# Nanobody mutations against a flavodoxin-like domain-containing protein

The target is a flavodoxin-like domain-containing protein, modelled as this sequence: MTKTIVLYFSSTGTTKQLAEIIANKLATEMVELKALEPYSPADLNWHDEQARTTIEQHEHHSRVPVDPQTLPDLTGYDQVIIGHPIWWGIPPRLIADTIDHLDLNGKVLAPFATSGGSTYSRSQSFIERTIQENNYQTTVKTGQILHNTNDVDQWLKAINFI

The starting nanobody, numbered sequentially along its chain, is: QLQLVESGGGLVQPGGSLRLSCEASGFIFSLVQVGWYRQAPGKQRELVAFILKDGKPYYADSVKGRFTISRDNAKNTVYLQMNSLRPEDTAIYYCAAYGKIRGRWKLYWGKGTPVTVSS

The two are predicted to dock like this:
Amino acid sequence: MTKTIVLYFSSTGTTKQLAEIIANKLATEMVELKALEPYSPADLNWHDEQARTTIEQHEHHSRVPVDPQTLPDLTGYDQVIIGHPIWWGIPPRLIADTIDHLDLNGKVLAPFATSGGSTYSRSQSFIERTIQENNYQTTVKTGQILHNTNDVDQWLKAINFI
Amino acid sequence: QLQLVESGGGLVQPGGSLRLSCEASGFIFSLVQVGWYRQAPGKQRELVAFILKDGKPYYADSVKGRFTISRDNAKNTVYLQMNSLRPEDTAIYYCAAYGKIRGRWKLYWGKGTPVTVSS
């Protein structure tokens, strides 16, 4: 029997809500990822060129540390879903640090995002590059931006999770 | 074989200082990330401070400006200097090390050292 776990990072709660819907639908565990240095409201001001997120997201190949206490033991799981917002067109940099520190060899990784953006393609490339940099043998499913329960159902069918 | 041993905890008055030490054995210490977490009775374990392999430190908001983390790779030791202590800092303080052992990422914990801040 295939075992799935849902990981997510959420700053405003939107990603958390979609992660909850997915975890309930799959009857599986859900784990919140947290940054080692928490983001403040000022850090999340998208109109501020000096905000932490603006600086971090424009620094090529950067990593932002995830709190290792929030990283799950993947022993016994076959499939990992990872949810995140989109910040300046890509995942938060801590998603890369999360992938760096997960035992993903031989597993399936399925990413999703929540955002007002129109496409997942830059986030897909970000995720796939991070997997390649770690030399993982991980099957990466095509990710999608999800807005509601209907999007979740369509996505999970498209990636053969249901 | 892999051990983290904390020391330096105790009873201290508000406004006082303590220095915690954690000696690691069985690790290649320069290759692990290390830090301090704490747990008060009935509460979840929370991050206090963490220091990366390159020496870059990170702190919980509640301790910024009062606590300083440092590491000495030659002594396989991580330190936590705790100044301006408050009753809210009362907890068991756990040393933690995060590293790759036998091809897997794993978080290791010490047994903890109690800190009580009370008049």
């Amino acid at each position: 029997m295939t075992k799935t776990i849902v990981l997510y990072f959420s700053s405003t709660g939107t990603t958390k809500q979609l992660a909850e819907i997915i975890a309930n639908k799959l009857a599986t565990e859900m784990v919140e990822l947290k940054a080692l240095e928490p983001y403040s409201p000022a850090d999340l001001n998208w109109h501020d060129e000096q905000a932490r997120t603006t600086i971090e997201q424009h620094e090529h190949h950067s990593r932002v540390p995830v709190d290792p206490q929030t990283l799950p033991d993947l022993t016994g799981y076959d499939q990992v879903i990872i949810g995140h917002p989109i910040w300046w067109g890509i995942p938060p940099r801590l998603i890369a640090d999360t992938i760096d520190h997960l035992d993903l060899n031989g597993k399936v990784l399925a990413p999703f995002a929540t955002s007002g953006g129109s496409t997942y393609s830059r986030s897909q490339s970000f995720i796939e590059r991070t997997i390649q940099e770690n030399n993982y043998q991980t099957t990466v499913k095509t990710g999608q931006i999800l807005h509601n329960t209907n999007d979740v159902d369509q996505w999970l069918k498209a990636i053969n999770f249901i | 074989q892999l051990q983290l041993v904390e020391s330096g905890g105790g009873l201290v008055q508000p406004g006082g200082s303590l220095r915690l030490s954690c000696e690691a054995s069985g690790f290649i210490f320069s290759l692990v990330q290390v830090g301090w977490y704490r747990q008060a009775p009935g509460k979840q374990r929370e991050l206090v401070a963490f220091i990366l392999k390159d020496g870059k430190p990170y702190y919980a908001d509640s301790v910024k400006g009062r606590f300083t983390i440092s590491r000495d790779n030659a002594k396989n030791t991580v330190y936590l200097q705790m100044n301006s202590l408050r009753p809210e800092d009362t907890a068991i303080y756990y040393c933690a090390a995060y590293g790759k052992i036998r091809g897997r990422w794993k978080l290791y914990w010490g047994k903890g050292t109690p800190v009580t801040v009370s008049s």

All structures and binding effects described here, however reasonable, are computed rather than measured.

## Tyr98Ser

Tyr98Ser, in the binder's CDR3 loop, is predicted to be severely damaging relative to the starting design, which serves as the first reference. The tyrosine lies against target Pro68, Leu71 and His101 and forms a hydrogen bond with the His101 backbone. With serine, no reliable binding pose emerges, probably because so short a side chain cannot cover this patch.

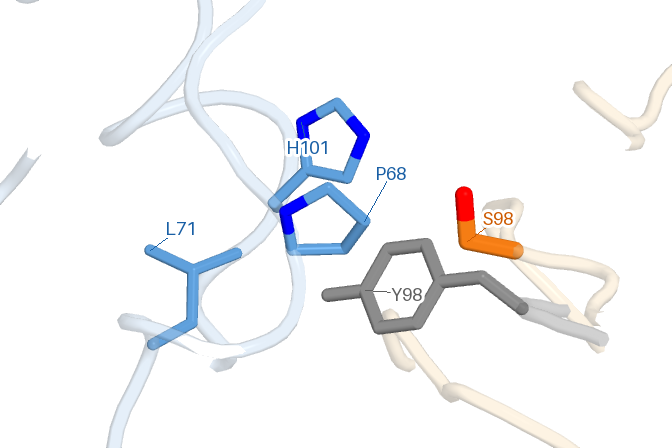
Tyr98Ser beside target Pro68, Leu71 and His101, with the old side chain in gray, the new one in orange and target residues in blue. Only one of the repeated predictions is pictured each time, with dashes for its possible hydrogen bonds; only those that persist from model to model count as bonds in the text.

## Leu107Phe

Predicted binding is much weaker with the CDR3 mutation Leu107Phe. Leucine rests on target Gln69, whereas the phenylalanine variant cannot be placed with confidence. A larger, rigid ring may fit this space poorly.

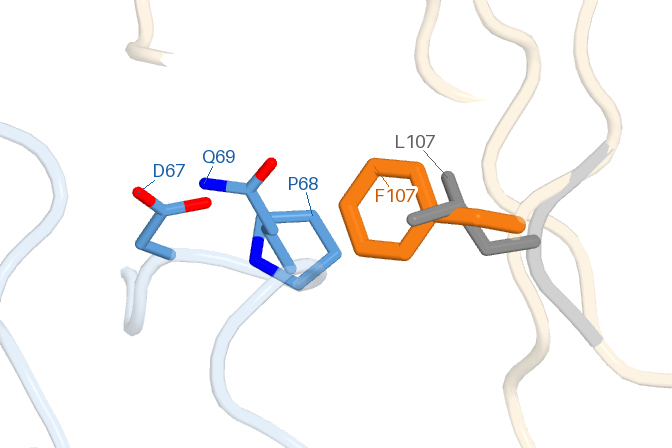
Leu107Phe overlaid on the reference pose, with target Asp67, Pro68 and Gln69.

## Arg104Leu

The calculation strongly disfavors Arg104Leu, also in CDR3. Arginine donates a hydrogen bond to target Thr75, which a leucine side chain cannot do, and the variant has no dependable pose. A hydrophobic group seems ill suited to this polar stretch of target loops.

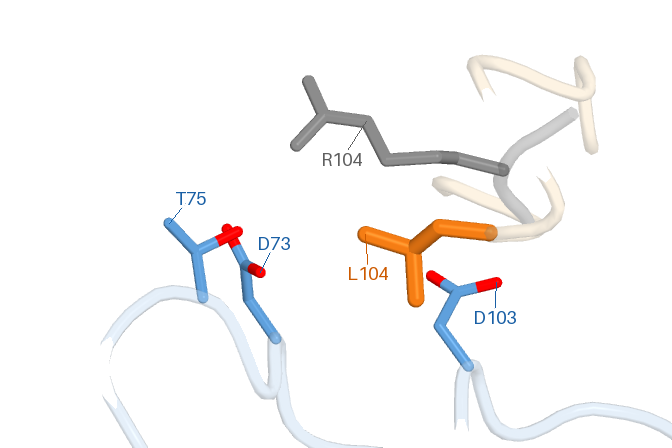
Arg104Leu superimposed on the reference pose, near target Asp73, Thr75 and Asp103.

## Tyr98Thr

Tyr98Thr gives a far poorer predicted binder, whose position on the target is uncertain. Threonine has a hydroxyl and one more methyl group than serine, but presumably still falls short of target Pro68, Leu71 and His101, all of which tyrosine reaches.

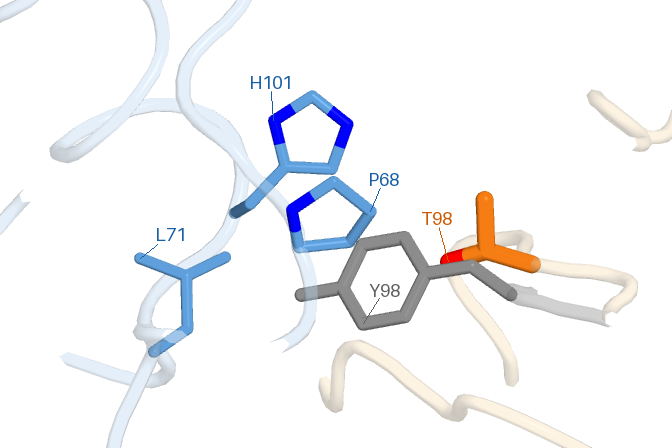
Tyr98Thr with target Pro68, Leu71 and His101.

## Gly103Glu

Gly103Glu in CDR3 is predicted to be highly damaging. The binder's glycine only grazes target Asp103, and the glutamate variant yields no trustworthy complex. Repulsion between the two carboxylates is one possible cause; another is that the loop needs the backbone freedom of glycine.

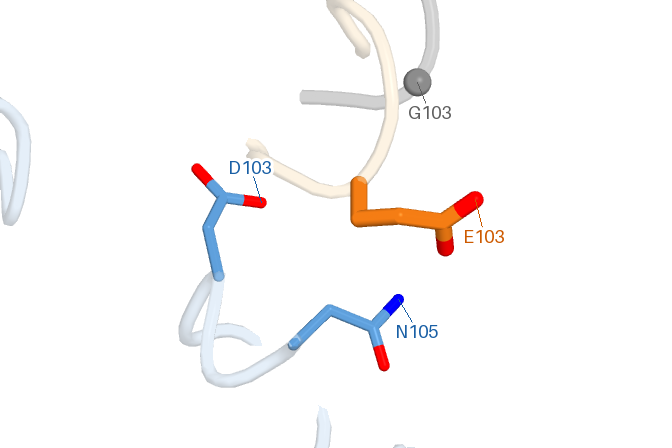
Gly103Glu laid onto the reference pose, beside target Asp103 and Asn105.

## Tyr98Val/Trp105Met/Leu107Val

Combining Tyr98Val, Trp105Met and Leu107Val makes predicted binding much weaker. In the reference, binder Trp105 forms hydrogen bonds with the target's Asp100 backbone and, through its own backbone, with Asp103, while leaning on target His101 and Leu102. The variant shrinks this side chain along with those facing target Pro68 and Gln69, and no clear pose remains. The loss cannot be assigned to any one mutation, and the starting design is still the reference.

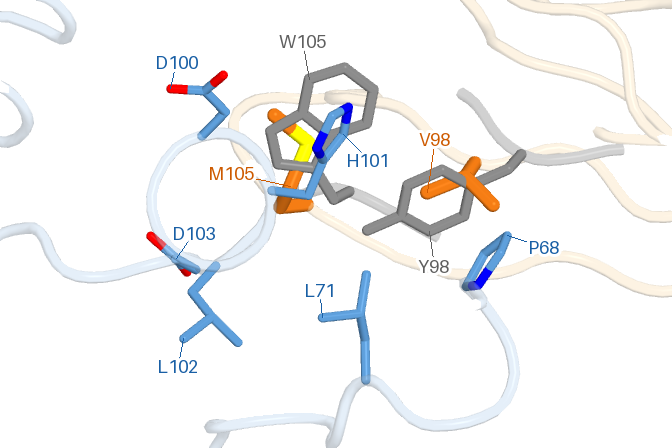
Trp105Met and Tyr98Val among target Pro68, Leu71, Asp100, His101, Leu102 and Asp103.

## Tyr98Leu

Tyr98Leu is predicted to be advantageous, and this variant becomes the reference. Leucine stays against target Pro68 and His101 but gives up Leu71 and the hydrogen bond to the His101 backbone. The backbone bond from binder Trp105 to target Asp103 also disappears.

Set beside serine and threonine, this suggests that position 98 needs enough nonpolar bulk to cover the proline and histidine rings, and that the tyrosine's hydrogen bond is dispensable.

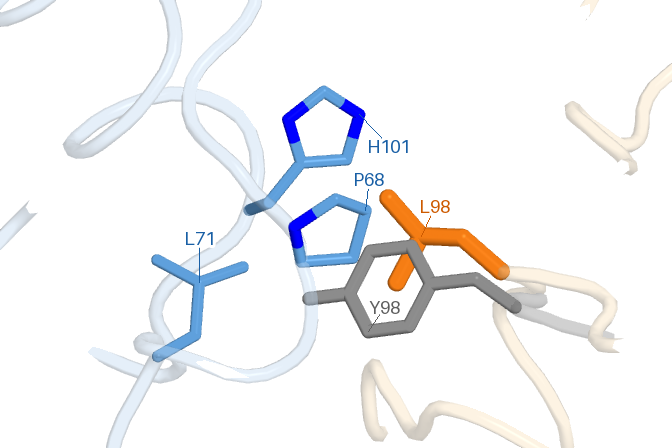
Tyr98Leu facing target Pro68, Leu71 and His101.

## Ile101Pro

The calculation favors Ile101Pro in CDR3, and it joins Leu98 in the reference. Neither isoleucine nor proline makes lasting contact with the target, so contacts do not explain the gain. Proline restricts the backbone and may help hold the loop in a suitable shape.

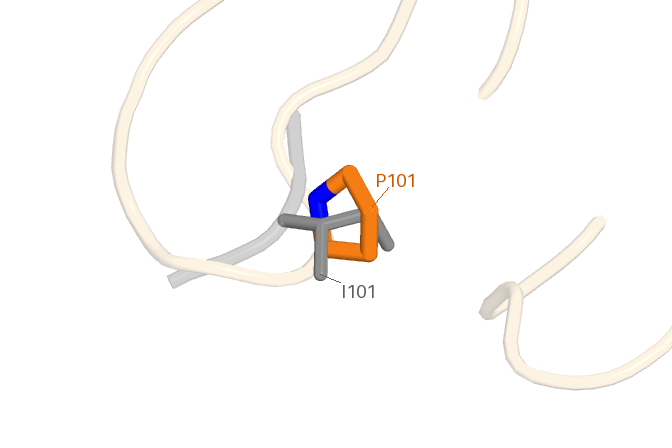
Ile101Pro in the binder, with no target residue near enough to be drawn.

## Val34Ala/Pro101Ile/Trp105Phe

Val34Ala/Pro101Ile/Trp105Phe is predicted to be tolerated, with no clear gain, and the reference stays. Binder positions 34, in CDR1, and 101 have no persistent target contact before or after. Phe105 lacks the indole NH and loses the hydrogen bond to the target's Asp100 backbone, but its ring sits against Asp100 and His101. Because Pro101 is favored on its own, the other mutations may be offsetting its removal, although neither is tested separately.

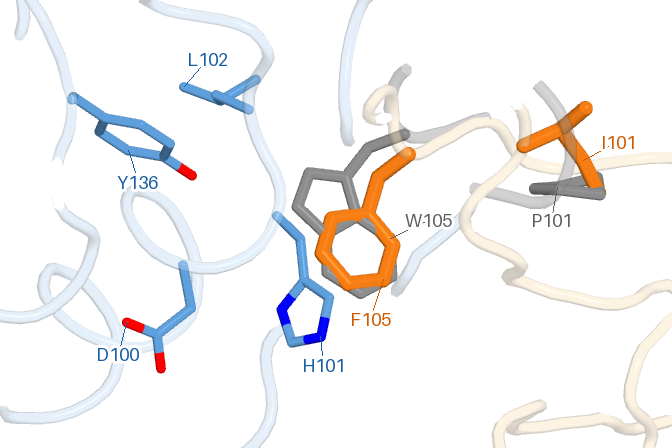
Trp105Phe and Pro101Ile, shown with target Asp100, His101, Leu102 and Tyr136.

## Gln33Asp/Pro57Ala/Arg104Lys

Predicted binding is stronger with Gln33Asp/Pro57Ala/Arg104Lys, and all three mutations are carried forward. Binder residue 33, in CDR1, only brushes target His101 in either form, and residue 57, in CDR2, makes no stable contact.

In the preceding reference, binder Arg104 forms salt bridges with target Asp73 and Asp103 as well as its hydrogen bond to Thr75. Lysine keeps that hydrogen bond and lies along Asp103 without either salt bridge. These contacts do not account for the improvement, and this variant alone cannot show which mutation is responsible.

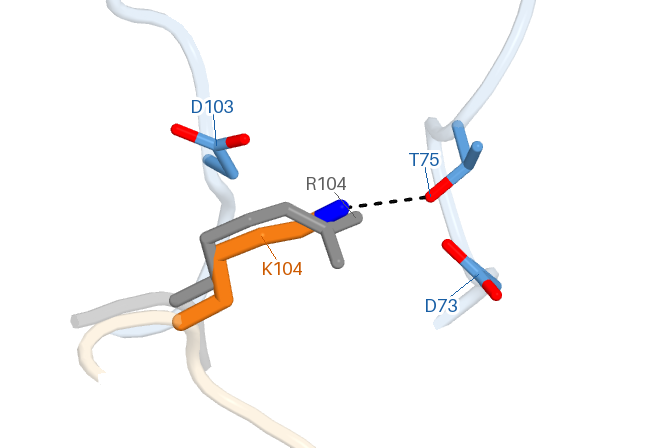
Arg104Lys next to target Asp73, Thr75 and Asp103.

## Leu98Phe/Lys104Gly/Leu107Tyr

The variant Leu98Phe/Lys104Gly/Leu107Tyr is a much poorer predicted binder. Phe98 adds target Leu71 to the Pro68 and His101 contacts, and Tyr107 meets target Pro68 and Gln69 just as leucine does. Gly104 loses the hydrogen bond to target Thr75 and scarcely reaches Asp103. Both the missing polar side chain and the ring at 107 echo earlier unfavorable mutations, but their effects cannot be separated from each other or from that of Phe98.

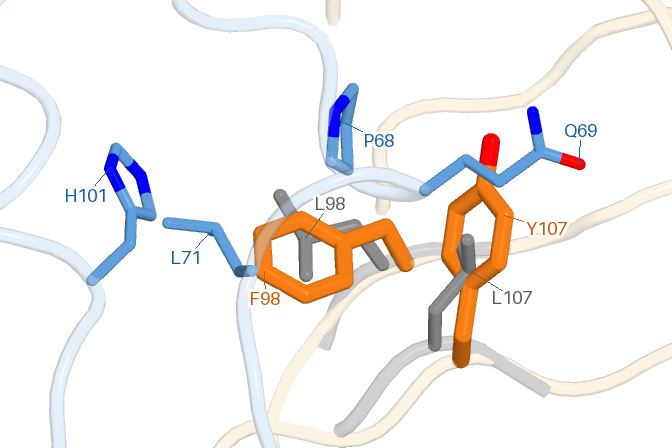
Leu98Phe and Leu107Tyr with target Pro68, Gln69, Leu71 and His101.

## Lys104Glu

Lys104Glu leaves predicted binding about the same, so lysine is retained. Glutamate loses the hydrogen bond to target Thr75 and stays against Asp103 despite their like charges, while binder Trp105 gains a contact with that aspartate. A positive charge therefore appears unnecessary here. Taken with the leucine and glycine variants, the result suggests that a long, hydrophilic side chain matters more than the sign of its charge.

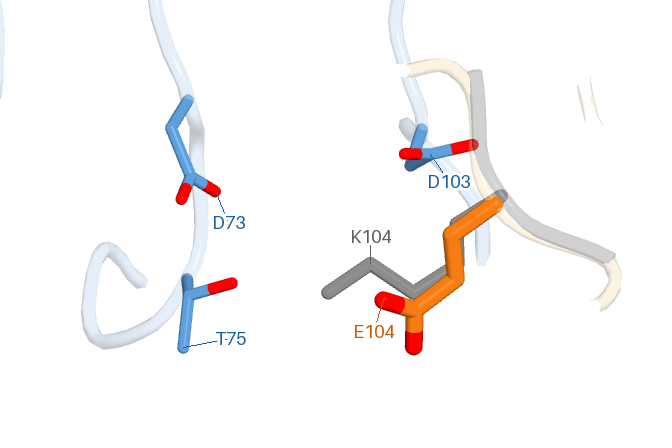
Lys104Glu near target Asp73, Thr75 and Asp103.

## Asp33Gln

The reversion Asp33Gln is disfavored by the calculation. Both residues make only marginal contact with target His101, and predicted binding weakens even though the backbone of binder Arg45 gains a hydrogen bond to target Gln69. This variant isolates position 33 and indicates that aspartate contributes to the earlier triple mutation's advantage. Attraction to the histidine is a possible reason, though the contacts do not establish it.

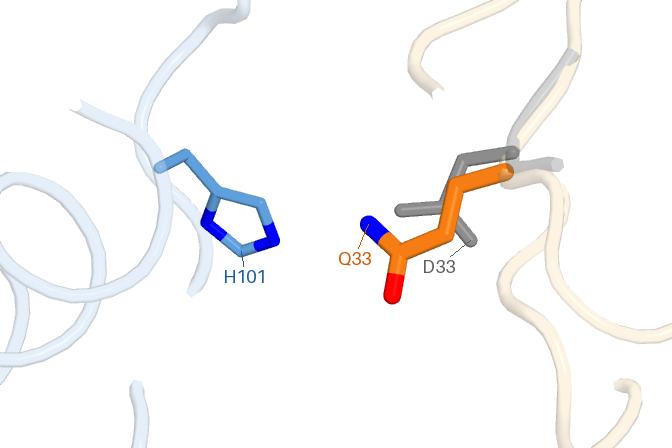
Asp33Gln beside target His101.

## Phe50Tyr

Phe50Tyr in CDR2 is predicted to be neutral and is not carried forward. Either ring covers target Leu36 and Pro68, so the hydroxyl seems to add little at this nonpolar surface. Binder Tyr58 gains contact with target Glu37, and binder Trp105 with target Leu102 and Asp103, without evident benefit.

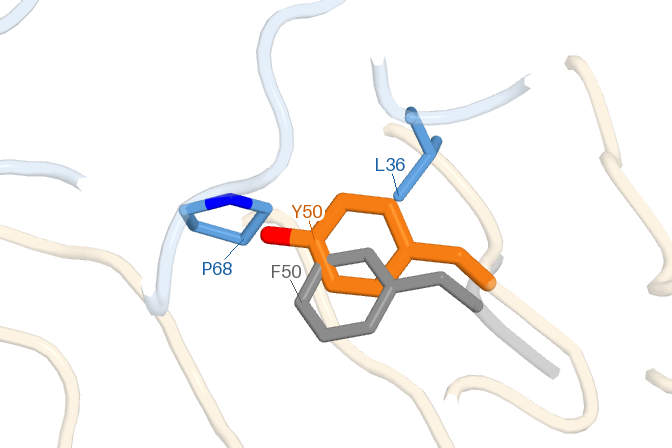
Phe50Tyr with target Leu36 and Pro68.

## Ile28Thr/Leu98Tyr/Gly99Ile

With Ile28Thr/Leu98Tyr/Gly99Ile, predicted binding is far weaker. Tyr98 touches target Pro68 and His101 as leucine does, and binder positions 28, in CDR1, and 99, in CDR3, have no sustained contact in either form.

Elsewhere, binder Trp105 loses its hydrogen bond to the target's Asp100 backbone and binder Trp109 leaves target Gln69, although the binder's Arg45 backbone gains a hydrogen bond to that glutamine. A branched residue in place of Gly99 might distort CDR3, but this mutation is not examined alone.

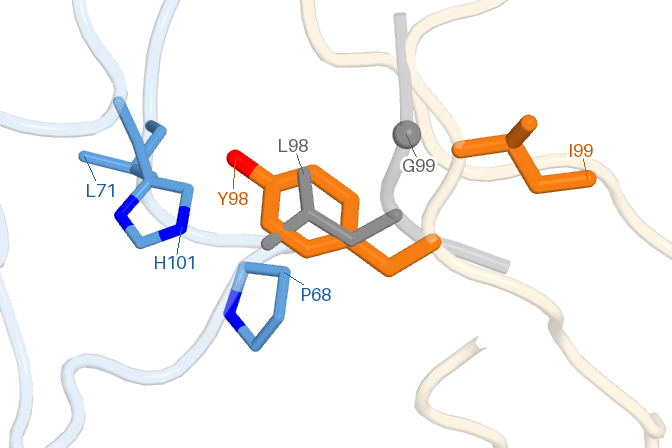
Leu98Tyr and Gly99Ile alongside target Pro68, Leu71 and His101.

## Phe50Trp/Leu98Tyr/Trp105His

Phe50Trp/Leu98Tyr/Trp105His is predicted to be damaging, and the reference is unchanged. Trp50 keeps the contacts with target Leu36 and Pro68, while Tyr98 regains target Leu71 and the hydrogen bond to the His101 backbone. His105 trades the bond to the target's Asp100 backbone for hydrogen bonds to the His101 backbone and Asp103, and lies against both residues. Binder Arg45 and Tyr58 also gain contacts, with target Gln69 and Glu37 respectively.

A richer hydrogen-bond network thus need not mean stronger predicted binding, perhaps because polar groups must shed water to form it. The return to Tyr98 may contribute, but the individual effects are unresolved.

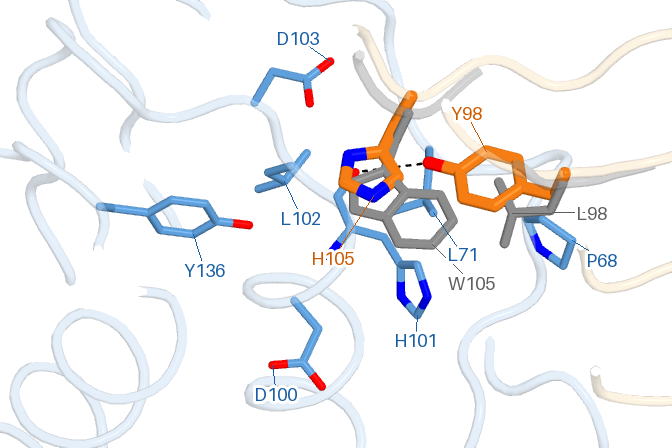
Trp105His and Leu98Tyr amid target Pro68, Leu71, Asp100, His101, Leu102, Asp103 and Tyr136.

## Gln33Asp/Pro57Ala/Tyr98Leu/Ile101Pro/Arg104Lys

The best design overall carries these five mutations and is a far better predicted binder than the start, with a confidently modelled interface. Its sequence is: QLQLVESGGGLVQPGGSLRLSCEASGFIFSLVDVGWYRQAPGKQRELVAFILKDGKAYYADSVKGRFTISRDNAKNTVYLQMNSLRPEDTAIYYCAALGKPRGKWKLYWGKGTPVTVSS

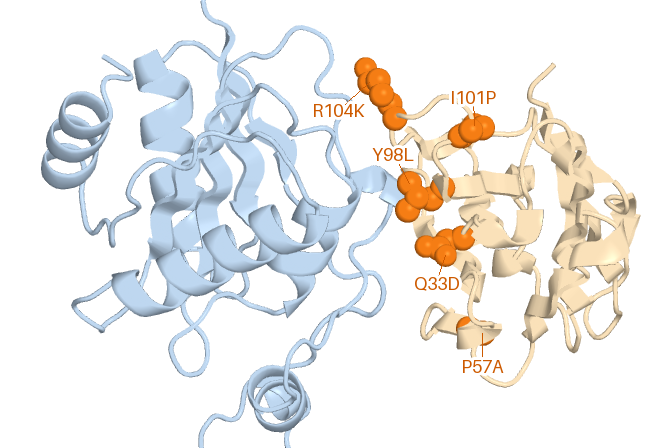
The whole final complex, with the target in pale blue, the binder in pale orange and side chains that differ from the start as orange spheres.

The predictions favor a binder that covers target Leu36, Pro68, Gln69 and His101 with nonpolar and aromatic side chains. In the framework, binder Tyr37 forms a hydrogen bond with target Asp67 and joins binder Trp109 against target Gln69. Binder Leu47, Phe50 and Tyr58 gather around target Leu36, with tyrosine an equal alternative at 50.

In CDR3, the calculations prefer leucine at 98, against target Pro68 and His101, and leucine at 107, against target Pro68 and Gln69. Position 105 is suited by tryptophan, with phenylalanine tolerated in one combination, and position 104 by a long, charged side chain of either sign. Binder Pro101 and Asp33 are also favored despite little or no direct contact.

The predictions argue against small polar residues at binder position 98, glutamate at 103, leucine at 104 and phenylalanine at 107. Glycine at 104, tyrosine at 107 and isoleucine at 99 are suspect only from combined mutations. Across the series, predicted binding appears to depend more on side-chain fit and loop shape than on added hydrogen bonds or salt bridges.